User: An arginine sits on a loop at this binding site, near a helix bearing leucines and glutamates. The target is a dinitrogenase iron-molybdenum cofactor biosynthesis domain-containing protein from Candidatus Acetothermia bacterium.

Target: MRIAITSLGAGLGARLDPHFGKCKQLLIIDDNDRFDAWHSPTGGDSGGQGVSLAARLTGTECDAIITGVINPQAYDVLRESGIAVYLADKGSILELVELARNGSLQPSTREQVESSFSARSAECHQATDSG

Starting minibinder, 94 residues: GSLDEEKILKIEPRLIRVDDEDGEAEFEFRVEGDDREYRFRMSLEAVEFWARRNGLPPSRIEKWVQELIEKDPRFRRYLLRDAEHVIRRERRRR

The predicted pose of the binder on its target:
């Protein structure tokens, strides 16, 4: 299972970067746990939508991607290419990859992607209480 | 000459520091024929996850890492893959 994952760092010991469209790194991990790291893969993407990153991923033969918040258009590009999408809020790369490989994570639906994207986009700054 | 990935698999990463403030463990290693000291970091969350999967009793991070390296070939392989990546990156920068 060849897995892409958005990451805060360039190594397998890093933590998830939940933001697909603005991720710092993207790791592509093969069946032997060798990986490539794409540095700042969304650089210059106007609008920060991640659709061009999704299109780039379709050329990599990934079976799946793990991320947190992703534009539904980017999700559609990935799904149309047969790439499963797993959503996670947080966690280490090693934890999430293991959970995806052993079937403990379920692929996300488009509705879940829409809900996650809308909630994160609309109210990040308004979620703080008055304290 | 050339240092291929199969020779990298003979490397033994060693835990040298636990940084509780950043929530990371730091490893060092050396490569035959290269006097440089290489380092990489791993989140404590990753160590804790793998300790739990191996059924290890509560312990200090240092003891968990030691037991995981000895008992879990997958954990050891992940460390070697991070080392491999660090070597490739450092060689490209030079």
């Amino acid at each position: 299972m060849r897995i892409a994952i958005t990451s805060l760092g360039a190594g397998l010991g890093a933590r998830l970067d939940p933001h697909f469209g603005k991720c710092k790194q993207l790791l592509i991990i093969d069946d032997n746990d060798r990986f490539d790291a794409w540095h700042s893969p969304t650089g210059g993407d106007s609008g920060g939508q991640g659709v061009s990153l999704a299109a780039r991923l379709t050329g990599t033969e990934c079976d799946a991607i793990i991320t947190g918040v992703i534009n539904p258009q980017a999700y559609d590009v990935l799904r149309e290419s047969g790439i499963a999408v797993y959503l996670a809020d947080k966690g280490s790369i090693l934890e999430l990859v293991e959970l995806a490989r052993n079937g403990s994570l379920q692929p996300s639906t488009r509705e879940q992607v829409e809900s996650s994207f809308s909630a994160r986009s609309a109210e990040c700054h308004q979620a703080t209480d008055s304290g | 000459g050339s240092l291929d990935e199969e020779k990298i698999l003979k490397i033994e990463p060693r835990l040298i520091r636990v940084d509780d403030e950043d929530g990371e463990a730091e490893f060092e290693f050396r490569v035959e024929g290269d006097d440089r000291e290489y380092r990489f970091r791993m989140s404590l969350e990753a160590v804790e996850f793998w300790a739990r999967r191996n059924g290890l009793p509560p312990s200090r991070i240092e003891k968990w890492v030691q037991e995981l390296i000895e008992k879990d070939p997958r954990f050891r392989r992940y460390l070697l893959r991070d080392a491999e990546h660090v070597i490739r990156r450092e060689r490209r920068r030079r």

How do they meet?

Expert: The binder's third strand lies against the target loop holding Gly13 and that arginine, Arg15. Its second helix covers target Leu94, Glu95 and Glu98, and its fourth reaches the target strand from Asp33 to Phe35. All structures and outcomes here are computed predictions, unconfirmed by experiment.

User: Each round tries swaps on the running best binder. What does Glu84→His do in the fourth helix?

Expert: Predicted binding is much weaker. Glu84 forms a salt bridge with target Arg34, which a mostly neutral histidine probably cannot replace, and the variant has no reliable placement.

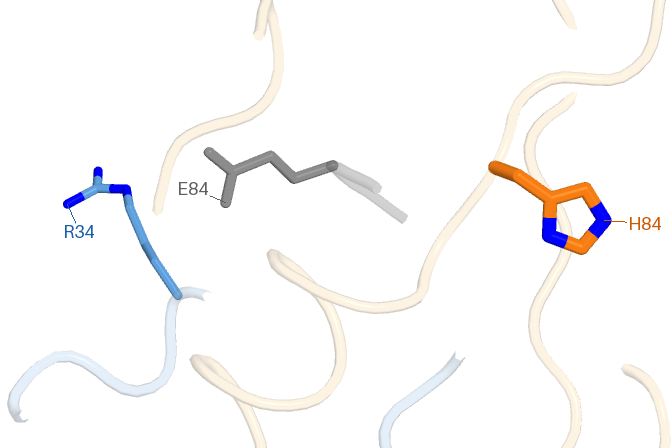
Glu84→His overlaid on the earlier pose, with the old side chain gray, the new one orange and target Arg34 blue. Each close-up shows one of several predicted models, with close polar atoms joined by dashes; the discussion ignores those that don't recur across predictions.

User: And Met42→Phe, in the third strand?

Expert: This design is more likely to bind, by the model, and becomes the running best. Both side chains rest against target Gly13 and Leu94, but the rigid ring may fill that nonpolar patch better. Binder Arg81 gains contact with target Leu12, while binder Trp50 leaves target Glu98.

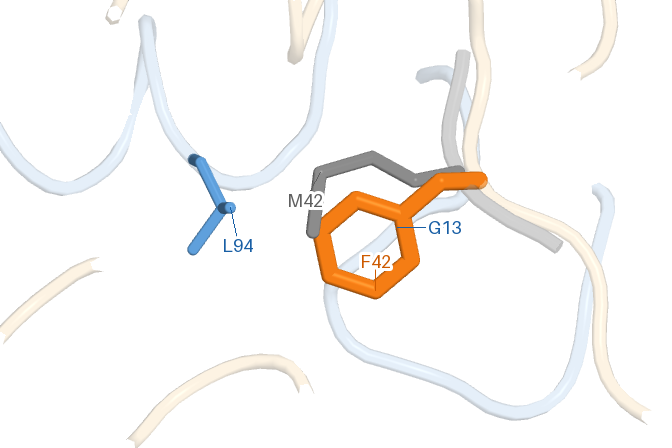
Met42→Phe beside target Gly13 and Leu94.

User: What about Glu24→Asn in the second strand with Arg81→Asn in the fourth helix?

Expert: The pair makes predicted binding much weaker. Position 24 loses its light touch on target Arg15. The shorter Asn81 hydrogen-bonds to the target backbone but no longer reaches target Leu12, and binder Glu5 loses its salt bridge to target Arg34. New contacts from binder Arg77 and Arg88 apparently cannot compensate.

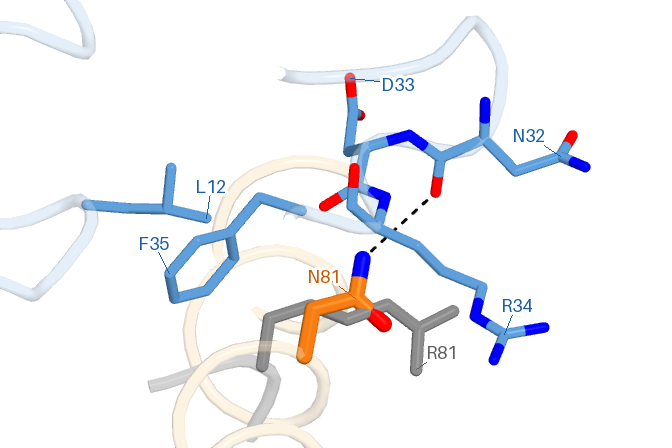
Arg81→Asn with target Leu12 and Asn32 through Phe35.

User: Ala46→Val in the second helix, plus Tyr78→Leu in the fourth?

Expert: By the model, this variant is far less likely to bind, and its position is uncertain. Ala46 grazes target Ser92, while Tyr78 lies against target Asp33 and Leu94. Either crowding by valine or loss of the ring could be responsible.

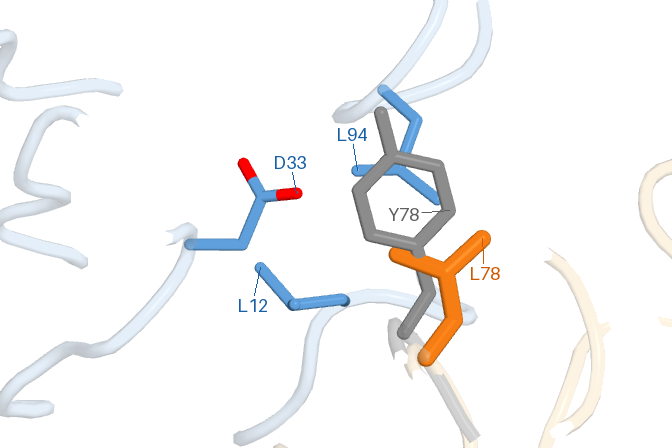
Tyr78→Leu near target Leu12, Asp33 and Leu94.

User: How does Phe42→His fare?

Expert: Predicted binding is weaker, so Phe42 stays. Histidine keeps target Gly13 but loses target Leu94, suggesting that a smaller, polar ring suits the leucine less well.

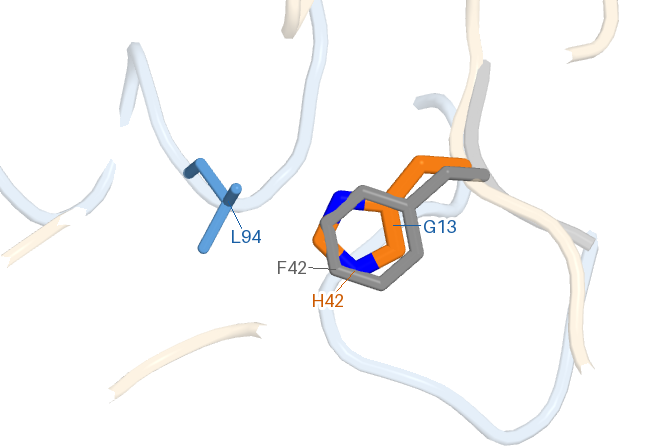
Phe42→His beside target Gly13 and Leu94.

User: Glu45→Arg in the second helix, with Asp82→Glu in the fourth?

Expert: Together they give much weaker predicted binding. Glu45's salt bridge to target Arg15 disappears, and the new arginine sits near target Lys90, a like charge. Glu82 keeps the hydrogen bonds to the backbone of target Leu12 and Gly13. The charge reversal is a plausible cause, but it is not isolated.

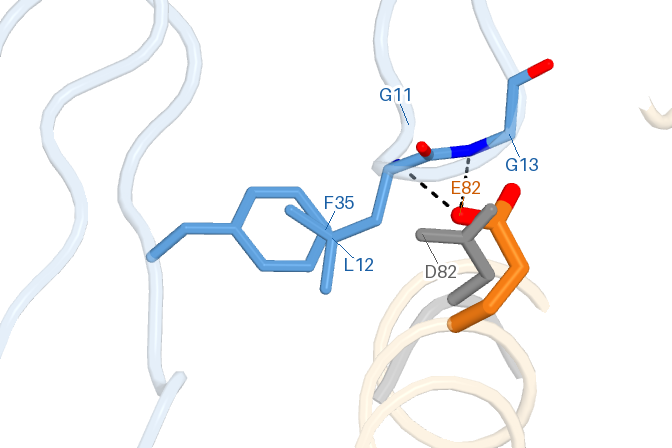
Asp82→Glu with target Gly11, Leu12 and Gly13.

User: Suppose Glu24→Arg comes with Phe49→Leu, in the second helix.

Expert: The design is then far less likely to bind, by the model, and finds no dependable pose. Arginine might repel target Arg15, and leucine might cover target Glu95 less well than the ring does.

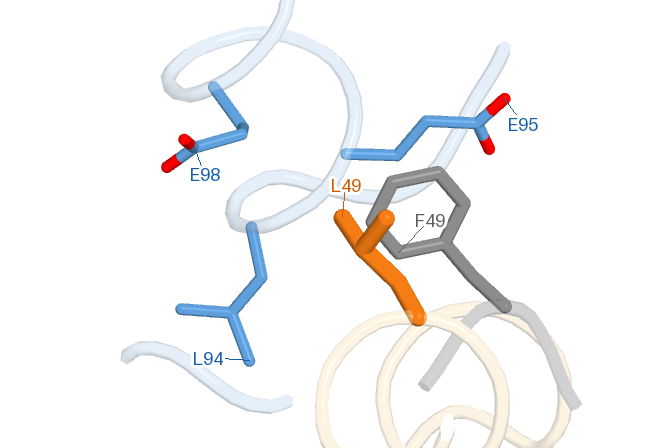
Phe49→Leu near target Leu94, Glu95 and Glu98.

User: And Glu24→Lys alone?

Expert: Predicted binding is much weaker. Glutamate only skims target Arg15, as does lysine, which also brushes target Ala14. However, binder Asp22 loses its backbone hydrogen bond to that arginine. All the replacements tried at position 24 remove a negative charge, so attraction may matter here even with little direct contact.

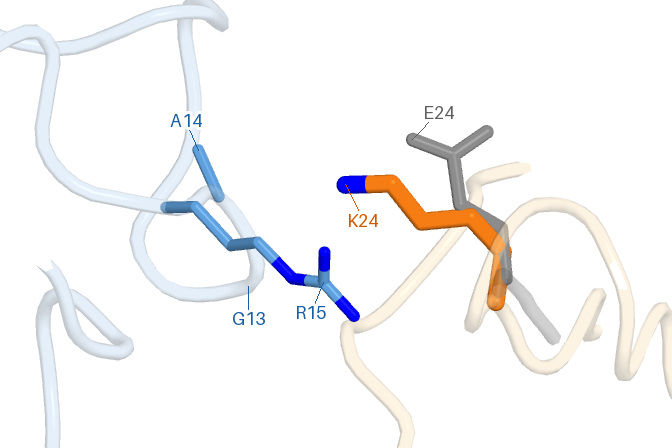
Glu24→Lys beside target Ala14 and Arg15.

User: What follows from Phe42→Ser with Arg81→Glu?

Expert: Much weaker predicted binding, with no trustworthy arrangement of the chains. Serine offers target Leu94 little nonpolar surface, and glutamate would put an acid where Arg81 lies against target Asp33. Either could hurt.

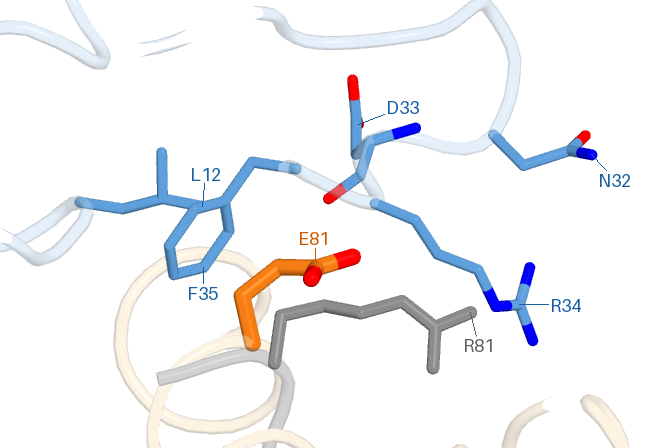
Arg81→Glu with target Leu12 and Asn32 through Phe35.

User: Glu45→Arg with His85→Ser, in the fourth helix?

Expert: This one is far less likely to bind, by the model, which cannot place it reliably. The swaps remove both the acid paired with target Arg15 and the ring resting on target Ala10 and Phe35, so their effects cannot be separated.

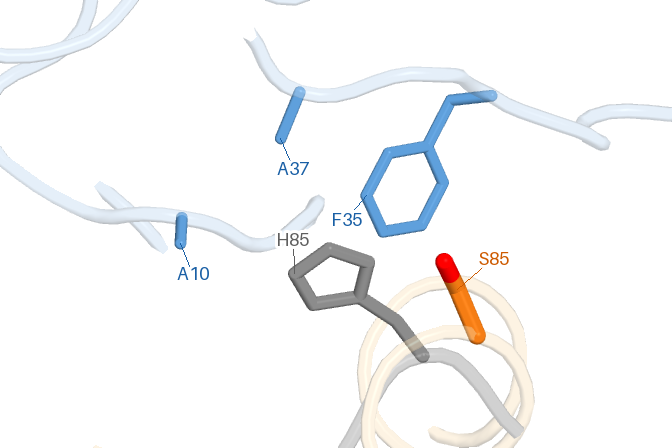
His85→Ser overlaid on the earlier pose, near target Ala10 and Phe35.

User: Ala46→Asn and Arg53→Gly, both in the second helix?

Expert: Predicted binding comes out much weaker, and the pose is unresolved. Glycine cannot keep Arg53's salt bridge to target Glu98 and may loosen the helix. Asparagine may also fit poorly beside target Ser92.

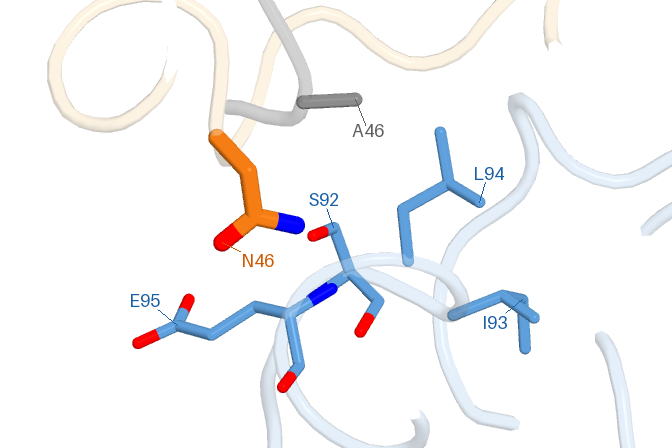
Ala46→Asn overlaid on the earlier pose, near target Ser92 through Glu95.

User: What about Phe42→Leu with Phe49→Arg?

Expert: By the model, it is far less likely to bind. The rings that meet target Gly13, Leu94 and Glu95 are both gone, and without a credible pose, neither loss can be singled out.

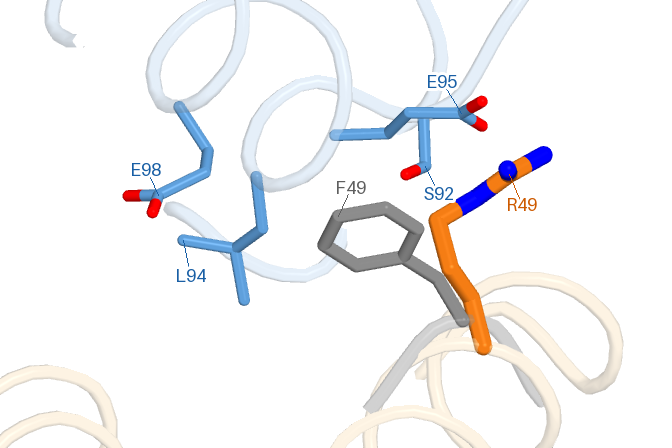
Phe49→Arg overlaid on the earlier pose, near target Leu94, Glu95 and Glu98.

User: His85→Leu by itself?

Expert: That makes predicted binding much weaker, with no settled placement. His85 touches target Ala10 and Phe35 and hydrogen-bonds to the alanine's backbone. Leucine's side chain cannot form that bond, so nonpolar bulk alone seems insufficient.

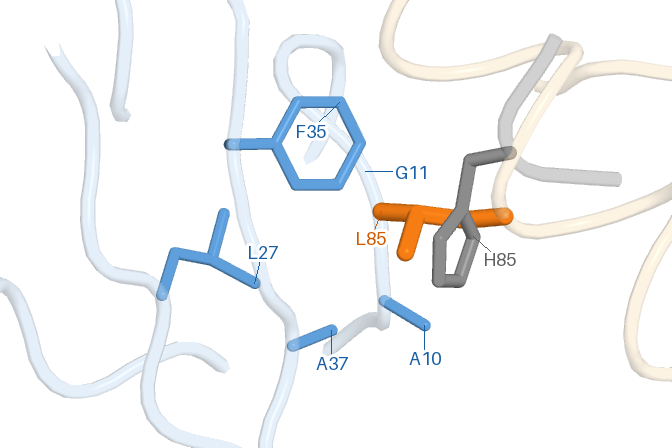
His85→Leu overlaid on the earlier pose, near target Ala10, Gly11 and Phe35.

User: Gly1→Ser at the chain's start, with Ile8→Met in the first helix?

Expert: Predicted binding is stronger, and both swaps join Phe42 in the running best. Neither position has a consistent target contact, before or after. Binder Trp50 shifts from target Leu94 to Glu98, and binder Ser43 loses its side-chain hydrogen bond to target Gly13. These contacts do not explain the gain.

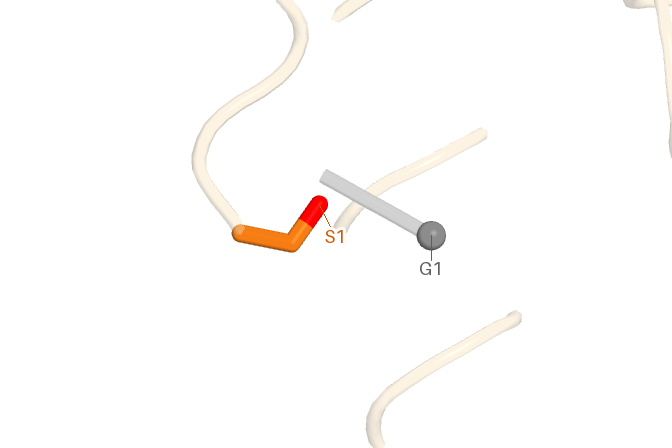
Gly1→Ser with the old binder overlaid on the new pose and no target residue nearby.

User: Ser43→Ala in the third strand, with Arg53→Lys?

Expert: The result is more likely to bind, by the model, so both carry forward. Ala43 keeps the backbone hydrogen bond with target Gly13 and still lies against target Arg15, suggesting the hydroxyl is dispensable. Lys53 preserves the salt bridge to target Glu98. With the same contacts, the source of the gain is unclear.

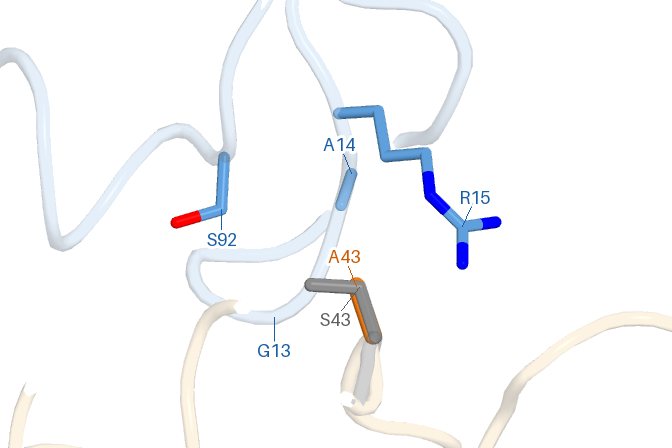
Ser43→Ala beside target Gly13, Ala14 and Arg15.

User: Arg41→Pro in the third strand, plus Asp82→Gln?

Expert: Predicted binding is about the same, and the running best stands. Position 41 grazes target Gly13 either way. Gln82 keeps the hydrogen bond to target Leu12 but drops the one to target Gly13, and binder His85 loses its bond to target Ala10.

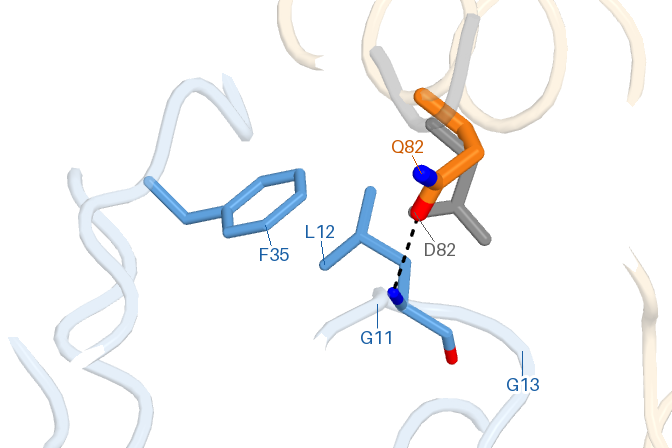
Asp82→Gln with target Gly11, Leu12 and Gly13.

User: And Asp82→Gln with Asp34→Glu, in a binder loop?

Expert: It is about as likely to bind, by the model, and neither swap is kept. Binder position 34 has no lasting target contact in either form, and the same hydrogen bonds are lost as in the previous round.

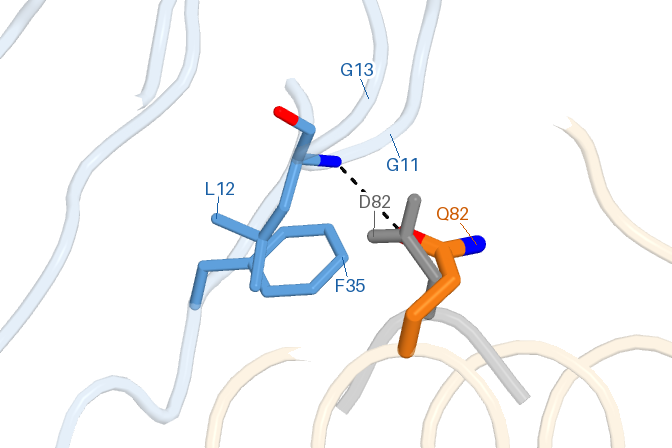
Asp82→Gln near target Gly11 through Gly13 and Phe35.

User: What does Asp82→Gln do alone?

Expert: It leaves predicted binding essentially unchanged and is not adopted. Glutamine retains only the hydrogen bond to target Leu12's backbone, and binder Arg81 loses contact with that leucine. A negative charge therefore seems unnecessary here.

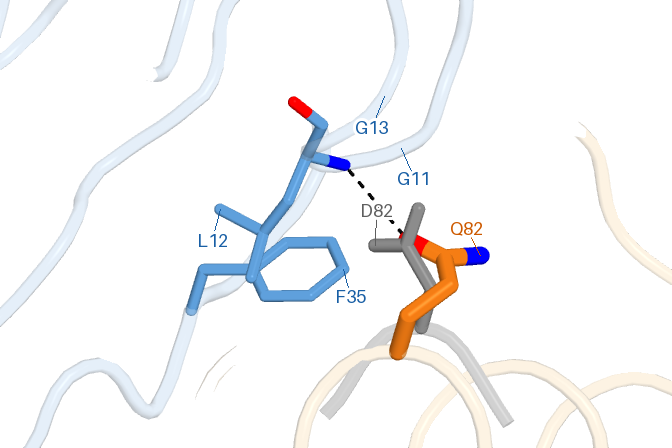
Asp82→Gln beside target Leu12, Gly13 and Phe35.

User: Which design is best overall, and what does this target want?

Expert: The best carries Gly1→Ser, Ile8→Met, Met42→Phe, Ser43→Ala and Arg53→Lys. Its predicted binding is much stronger than the starting design's, and its interface is confidently modelled.

Final sequence: SSLDEEKMLKIEPRLIRVDDEDGEAEFEFRVEGDDREYRFRFALEAVEFWARKNGLPPSRIEKWVQELIEKDPRFRRYLLRDAEHVIRRERRRR

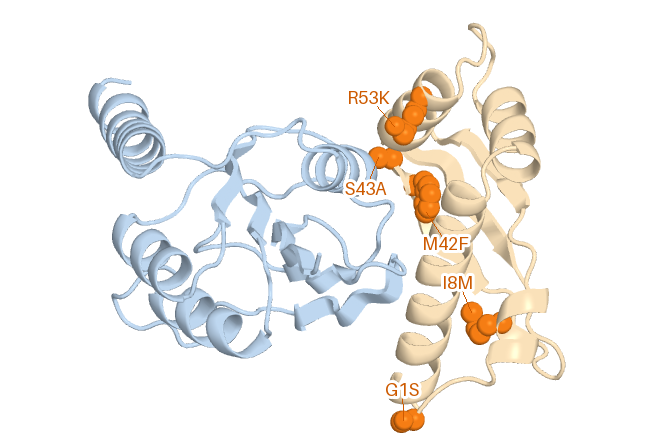
The final complex, with the target pale blue, the binder pale orange and side chains that differ from the start as orange spheres.

Judging by single swaps, the predictions favor phenylalanine at binder position 42 against target Gly13 and Leu94, and histidine at 85 by target Ala10 and Phe35. They also favor glutamates at 24, which now forms a salt bridge with target Arg15, and at 84, although its initial bridge is absent from the final interface. Position 82 accepts aspartate or glutamine.

Paired swaps give less certain support for binder Glu45 beside target Arg15, small residues at 43 and 46, aromatic rings at 49 and 78, a positive charge at 53 facing target Glu98, and binder Arg81 by target Asp33. The predictions argue against putting positive charge near target Arg15, placing a polar side chain at binder position 42, or stripping the interface of its rings.